Target, the cytoskeleton assembly control protein of Rhodopirellula europaea (possibly a single domain of it): MTEKKVAKSVDVLDSTKTRTWIDNTGNWGTDGRLVEVRENEIQILKTNGRTCTVPMERLSEADRAYVDSIRAQVSELLFAMASVD

Starting nanobody: QVQLQESGGGLVQPGGSLRLSCAASGRISSSDPMSWFRQAPGKEREFVAVALGGGGLLFYADSVQGRFTVSRDDAKNTVYLQMNSLKPEDTAVYYCAILSLDLTRRPRAYWGQGTQVTVSS

Co-folded model of the target and the binder:
Amino acid sequence: MTEKKVAKSVDVLDSTKTRTWIDNTGNWGTDGRLVEVRENEIQILKTNGRTCTVPMERLSEADRAYVDSIRAQVSELLFAMASVD
Amino acid sequence: QVQLQESGGGLVQPGGSLRLSCAASGRISSSDPMSWFRQAPGKEREFVAVALGGGGLLFYADSVQGRFTVSRDDAKNTVYLQMNSLKPEDTAVYYCAILSLDLTRRPRAYWGQGTQVTVSS
């Protein structure tokens, strides 16, 4: 990963945006931004200032793909940190 | 240009808790990721947790999920690691690290000297 790609990855993660989250049934949703990723669940900071915890298995396919892309970007960042002296 | 000082390590029994602190001085930005790594004897240094900038994402290694909490206080340029339900396998030197970003050119990692955490009866 080049130094420019590392900087872009950090900027993207720093700017995680409020988005509409929808569960895998389409019947539950909320507006908020991703604030924590765990192995099997995430935390969302809702626009009302409260947090909610959502199991990964309950996320829509699109929201799960978004979280997975964030995991990939964090993995690239951590690799770069371990490699940069 | 950036200096990091960890504190809060010590000897604790299994099931106990410790809180580590890492104070940063020098030129840092609230956008710079602040993280914890650890290195056990005979092992490679491994990632523990990161707090991304701007009130951003928290991310944890699977092995500490649910037991450790990372947080940061940007006004004090300090990152914390609350460690609960400690196990002998958590025994390691814990390092904090900041990735300082030159927005377009040269990220630099700054590392503290480490603080020892020992989990043993």

The site combines a target strand, Arg33 to Val37, with a largely hydrophobic helical surface that includes Val10, Leu13, Val74, Leu77, Leu78 and Met81. The nanobody lays CDR2 along the strand, while CDR1, CDR3 and some framework residues meet the helices. Numbering runs sequentially along each chain, without an antibody scheme. All structures here are predicted, and effects on binding are calculated from their interfaces rather than measured.

The first mutant combines Leu57 to Arg in CDR2 with Leu99 to Val in CDR3. Leu57 lies along target residues Leu34 to Val37, and Leu99 against the target's Leu77 and Met81. Predicted binding is greatly reduced. No reliable pose emerges, and either substitution could be responsible.

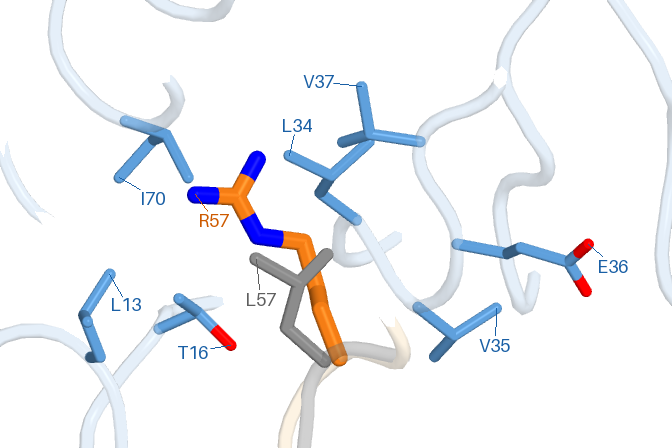
Leu57 to Arg, overlaid on the earlier pose near target Leu34 to Val37, with the old side chain gray, the new one orange and target residues blue. Here and below, any dashes link polar atoms that lie close in one sampled model; the text follows the consensus of the predictions, so the two can differ.

Next come Leu58 to Thr and Leu99 to Thr. Leu58 pairs its backbone with target Val35 and Val37 and rests on Glu36, while Leu99 covers target Leu77 and Met81. The calculation disfavors this mutant. Thr58 bonds only to Val35 and Thr99 keeps only Met81, so weaker strand pairing and thinner hydrophobic packing may both contribute.

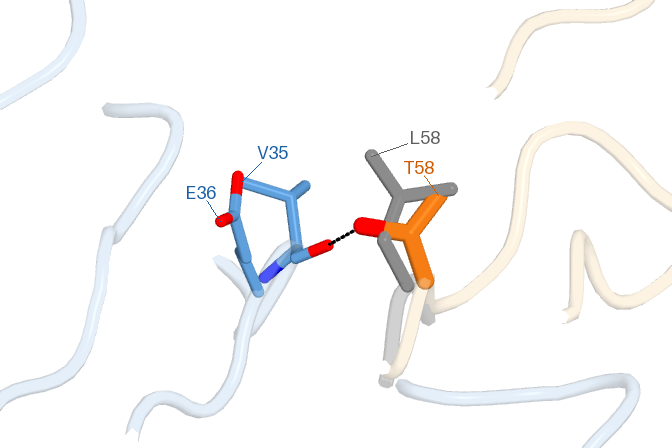
Leu58 to Thr beside target Val35 and Glu36.

Phe59 to Ser is paired with Leu101 to His. Phe59, in CDR2, sits against target Val37, Arg71 and Val74, and Leu101, in CDR3, touches target Val10. Computed binding drops sharply, leaving no dependable pose. Both substitutions put polar groups on hydrophobic contacts, but their effects cannot be separated.

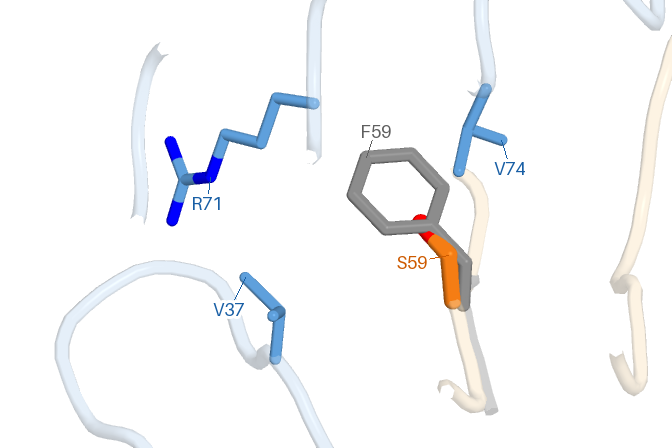
Phe59 to Ser with target Val37, Arg71 and Val74.

Leu57 to Arg is then made alone, replacing the side chain that lies along the target strand. It comes out far behind in the prediction, and the complex cannot be placed with confidence. This substitution is thus enough to account for the first mutant's result; a long, charged side chain probably fits poorly against this partly nonpolar surface.

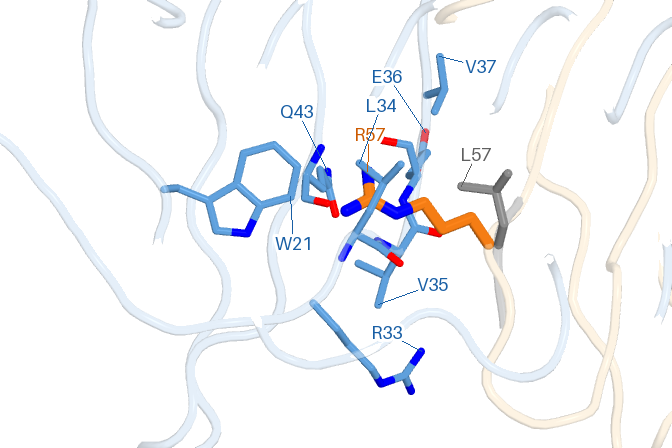
Leu57 to Arg, overlaid on the earlier pose near target Arg33 to Val37.

Another mutant takes Leu57 to Tyr and Ala109 to Leu, at the target strand and the CDR3 contact with target Val84, respectively. Predicted affinity falls steeply. The pose is uncertain, and either larger side chain might crowd the interface.

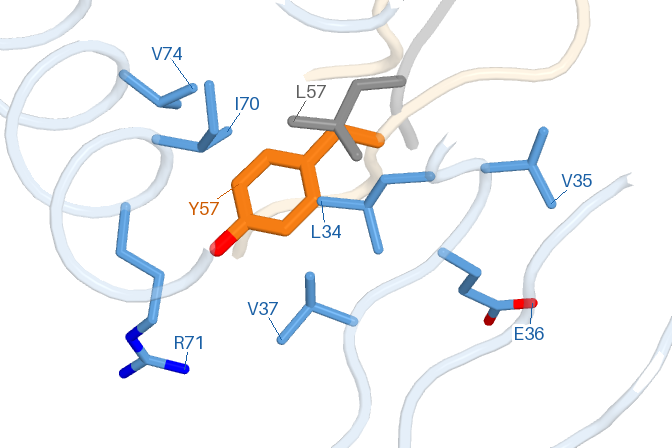
Leu57 to Tyr with target Leu34 to Val37, Ile70, Arg71 and Val74.

Leu99 to Asn changes only the residue facing target Leu77 and Met81. Predicted binding is reduced. There is no trustworthy pose to inspect, but a polar amide is a plausible mismatch for these greasy side chains.

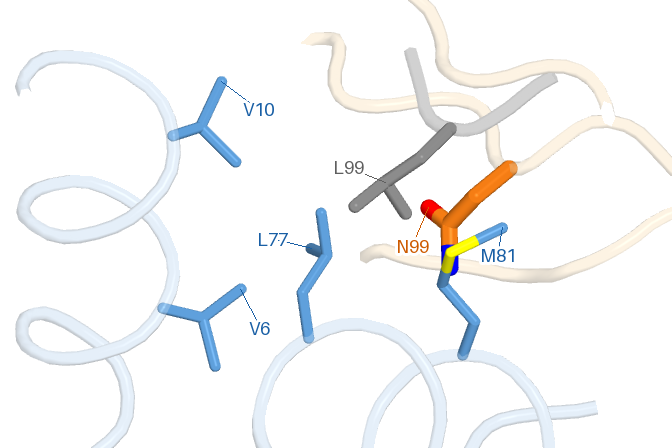
Leu99 to Asn near target Leu77 and Met81.

Leu99 to Trp puts an aromatic ring at the same contact with Leu77 and Met81. Computed binding is essentially unchanged. The indole keeps both partners and adds target Val6 and Ala80, but the nanobody's Leu101 loses target Val10, perhaps cancelling the gain. The starting nanobody remains the best design so far.

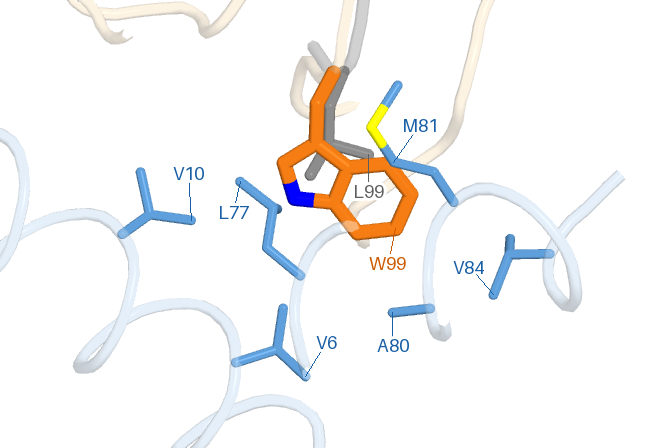
Leu99 to Trp among target Val6, Leu77, Ala80 and Met81.

Gly55 to Ser alters a CDR2 residue whose backbone hydrogen-bonds to target Arg33. The mutant comes out ahead in the prediction and becomes the best design so far. Ser55 retains that bond, adds hydrogen bonds to the target backbone at Leu13 and Asp14, and touches Ser15 and Thr16. Its small hydroxyl side chain probably helps anchor the loop against exposed backbone.

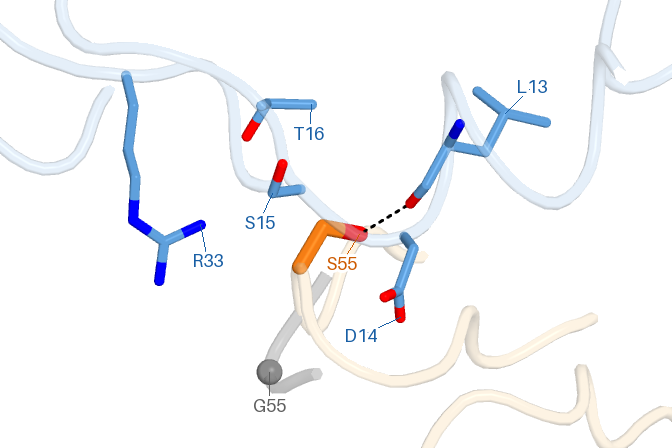
Gly55 to Ser with target Leu13 to Thr16 and Arg33.

On the Ser55 background, Gly56 to Asp accompanies Leu57 to Arg. Gly56 only grazes target Val35, while Leu57 rests on Leu34, Val35 and Glu36. The calculation strongly disfavors the pair and finds no convincing pose. Arg57 does this by itself in the starting design, so little can be learned about Asp56.

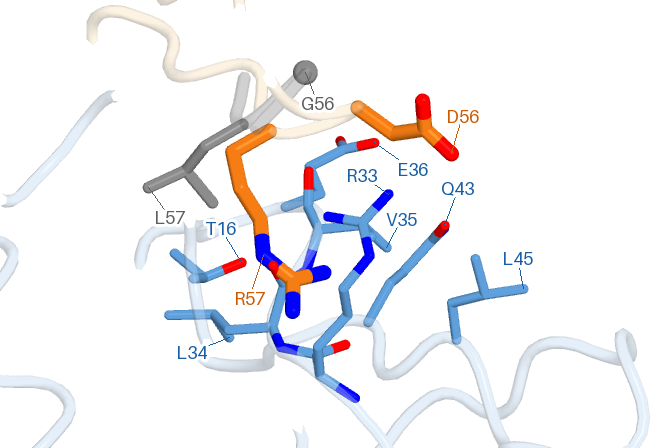
Gly56 to Asp and Leu57 to Arg, overlaid on the earlier pose near target Arg33 to Glu36.

Phe59 to Leu trims a side chain that now meets target Val37, Ile70, Arg71 and Val74. Predicted affinity rises, and Leu59 is carried forward. It keeps these partners except Ile70, while the nanobody's Tyr60 gains backbone pairing with target Val37 and framework Phe68 gains a backbone hydrogen bond to target Arg38. A smaller hydrophobe may let the neighboring backbone settle closer.

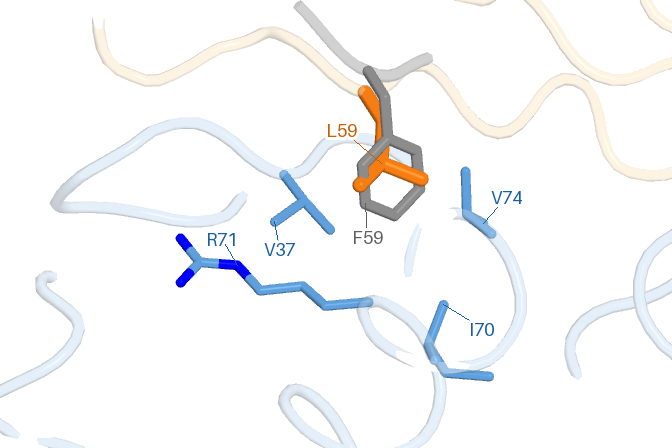
Phe59 to Leu with target Val37, Ile70, Arg71 and Val74.

Gly53 to Arg adds a side chain where CDR2 just brushes target Asp14. Computed binding goes down a long way. With no credible pose, contacts offer no explanation, although the loop may need glycine's compactness or backbone freedom.

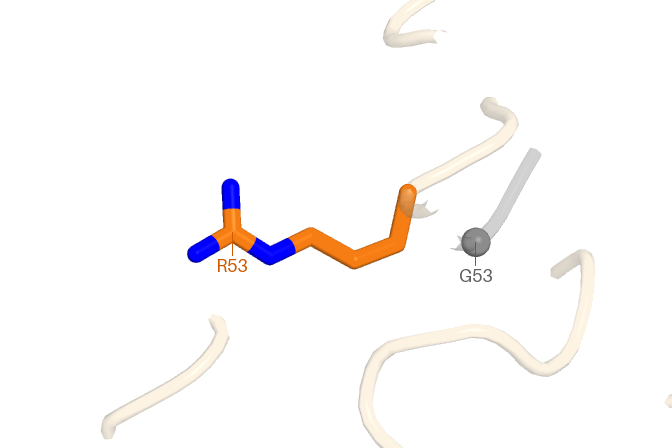
Gly53 to Arg, with no target residue near enough to be drawn.

The following mutant joins Leu52 to Met with Leu59 to Phe, a reversion. Leu52, in CDR2, touches target Leu13, and Leu59 meets target Val37, Arg71 and Val74. Predicted binding is improved, and both substitutions are kept. Phe59 holds the same partners, Met52 spans target Val10, Leu13 and Leu77, and the nanobody's Arg106 gains a salt bridge to target Glu3. Only Met52 distinguishes this design from the earlier Ser55 mutant, which it outranks, so methionine's flexible reach across the helices is the likely benefit.

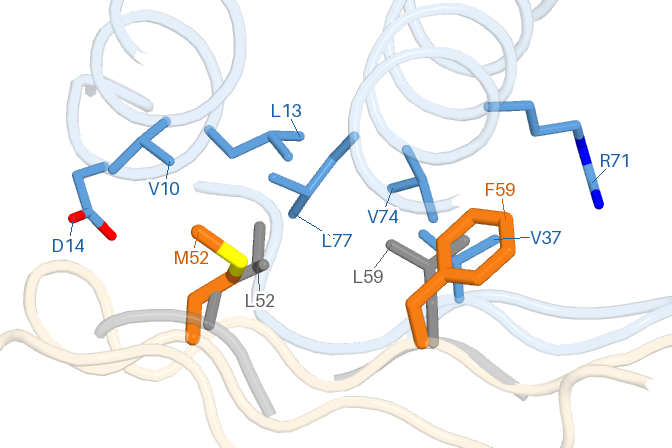
Leu52 to Met and Leu59 to Phe with target Val10, Leu13, Val37, Arg71, Val74 and Leu77.

Leu57 to Ile moves the branch point of the side chain resting on target Leu34 and Val35. The mutant falls far behind the best design so far in the prediction. Ile57 keeps both contacts and adds target Thr16, but the nanobody's Ser55 loses its hold on target Asp14, and Tyr60 its pairing with target Val37. Together with the arginine result, this suggests that position 57 needs leucine's shape as well as its hydrophobicity.

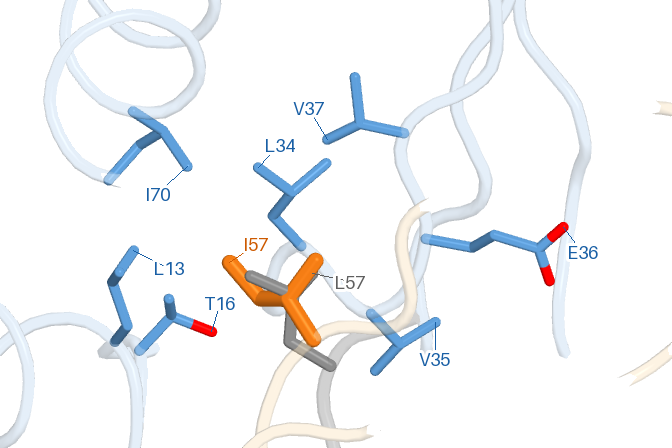
Leu57 to Ile with target Thr16 and Leu34 to Val37.

Pro33 to Phe in CDR1 comes with Arg106 to Ile in CDR3. Pro33 makes only glancing contact with target Val10, whereas Arg106 forms the salt bridge to target Glu3. Predicted affinity falls heavily. Phe33 reaches target Val12 and Leu77, but the nanobody's Met52 loses its helical partners and Ile106 finds no lasting contact. Displacement of Met52 and loss of the charge pair are both plausible causes.

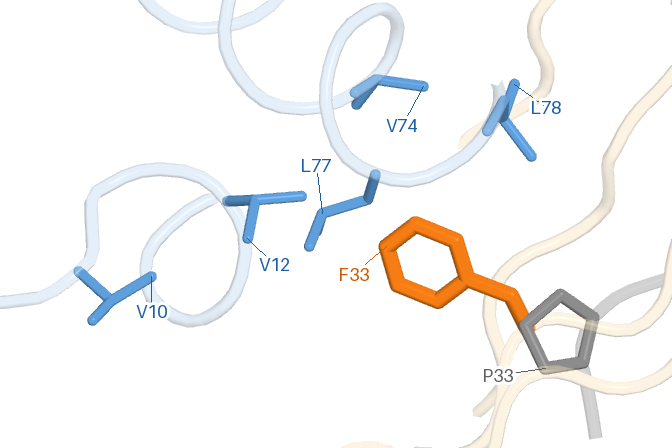
Pro33 to Phe with target Val10, Val12 and Leu77.

Ser35 to Thr adds a methyl group to a CDR1 residue at the fringe of target Met81. Predicted binding stays about level, and Ser35 is retained. Thr35 does pack against Met81, but the extra contact is apparently too small to matter.

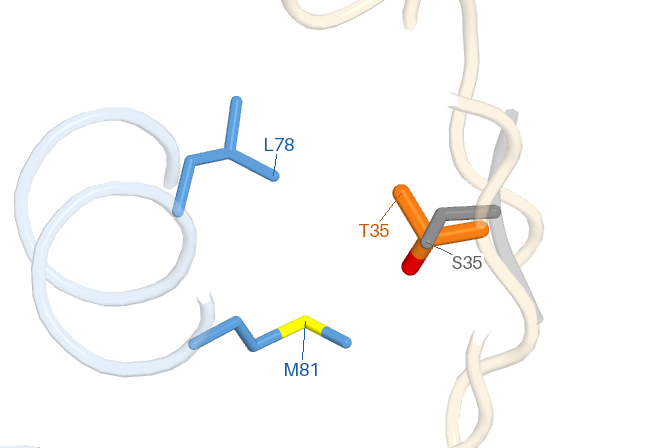
Ser35 to Thr near target Leu78 and Met81.

Gly54 to Tyr changes a CDR2 residue whose backbone hydrogen-bonds to target Asp14. The calculation shows no real preference, so Gly54 stays. Tyr54 preserves the bond and leans on Asp14, while the nanobody's Met52 loses target Leu77, possibly an even trade.

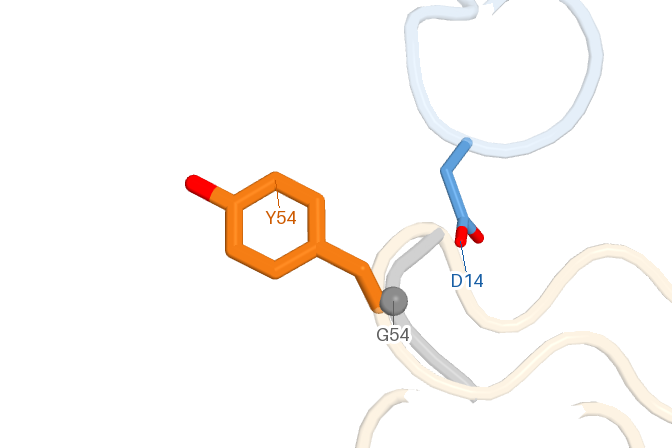
Gly54 to Tyr beside target Asp14.

The best design overall carries just Leu52 to Met and Gly55 to Ser, with Phe59 restored. It has a confidently modelled interface and comes out far ahead of the start in the prediction.

Final nanobody: QVQLQESGGGLVQPGGSLRLSCAASGRISSSDPMSWFRQAPGKEREFVAVAMGGSGLLFYADSVQGRFTVSRDDAKNTVYLQMNSLKPEDTAVYYCAILSLDLTRRPRAYWGQGTQVTVSS

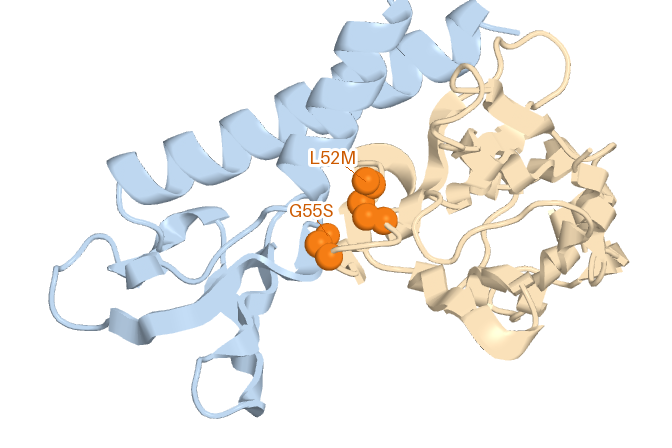
The final complex, with the target pale blue, the nanobody pale orange and the side chains that differ from the start as orange spheres.

Against this target, the predictions favor a CDR2 that both pairs with the strand and packs against the helices. Nanobody Leu58 and Tyr60 supply backbone bonds to target Val35 and Val37, Leu57 fits against Leu34 and Val35, and Ser55 provides a small polar anchor near Leu13 and Asp14. On the helices, the calculation prefers methionine to leucine at nanobody position 52 and accepts sizeable hydrophobes at 59 (Phe or Leu) and 99 (Leu or Trp). Leu101 on target Val10 and Arg106 opposite target Glu3 seem worth keeping, though neither is tested alone.

The predictions argue against replacing Leu57, even with isoleucine, and against arginine at 53 or a small polar residue at 99. Extra contacts from Thr35, Tyr54 or Trp99 bring no computed gain, and additions that disturb Met52's packing or the strand pairing are best avoided.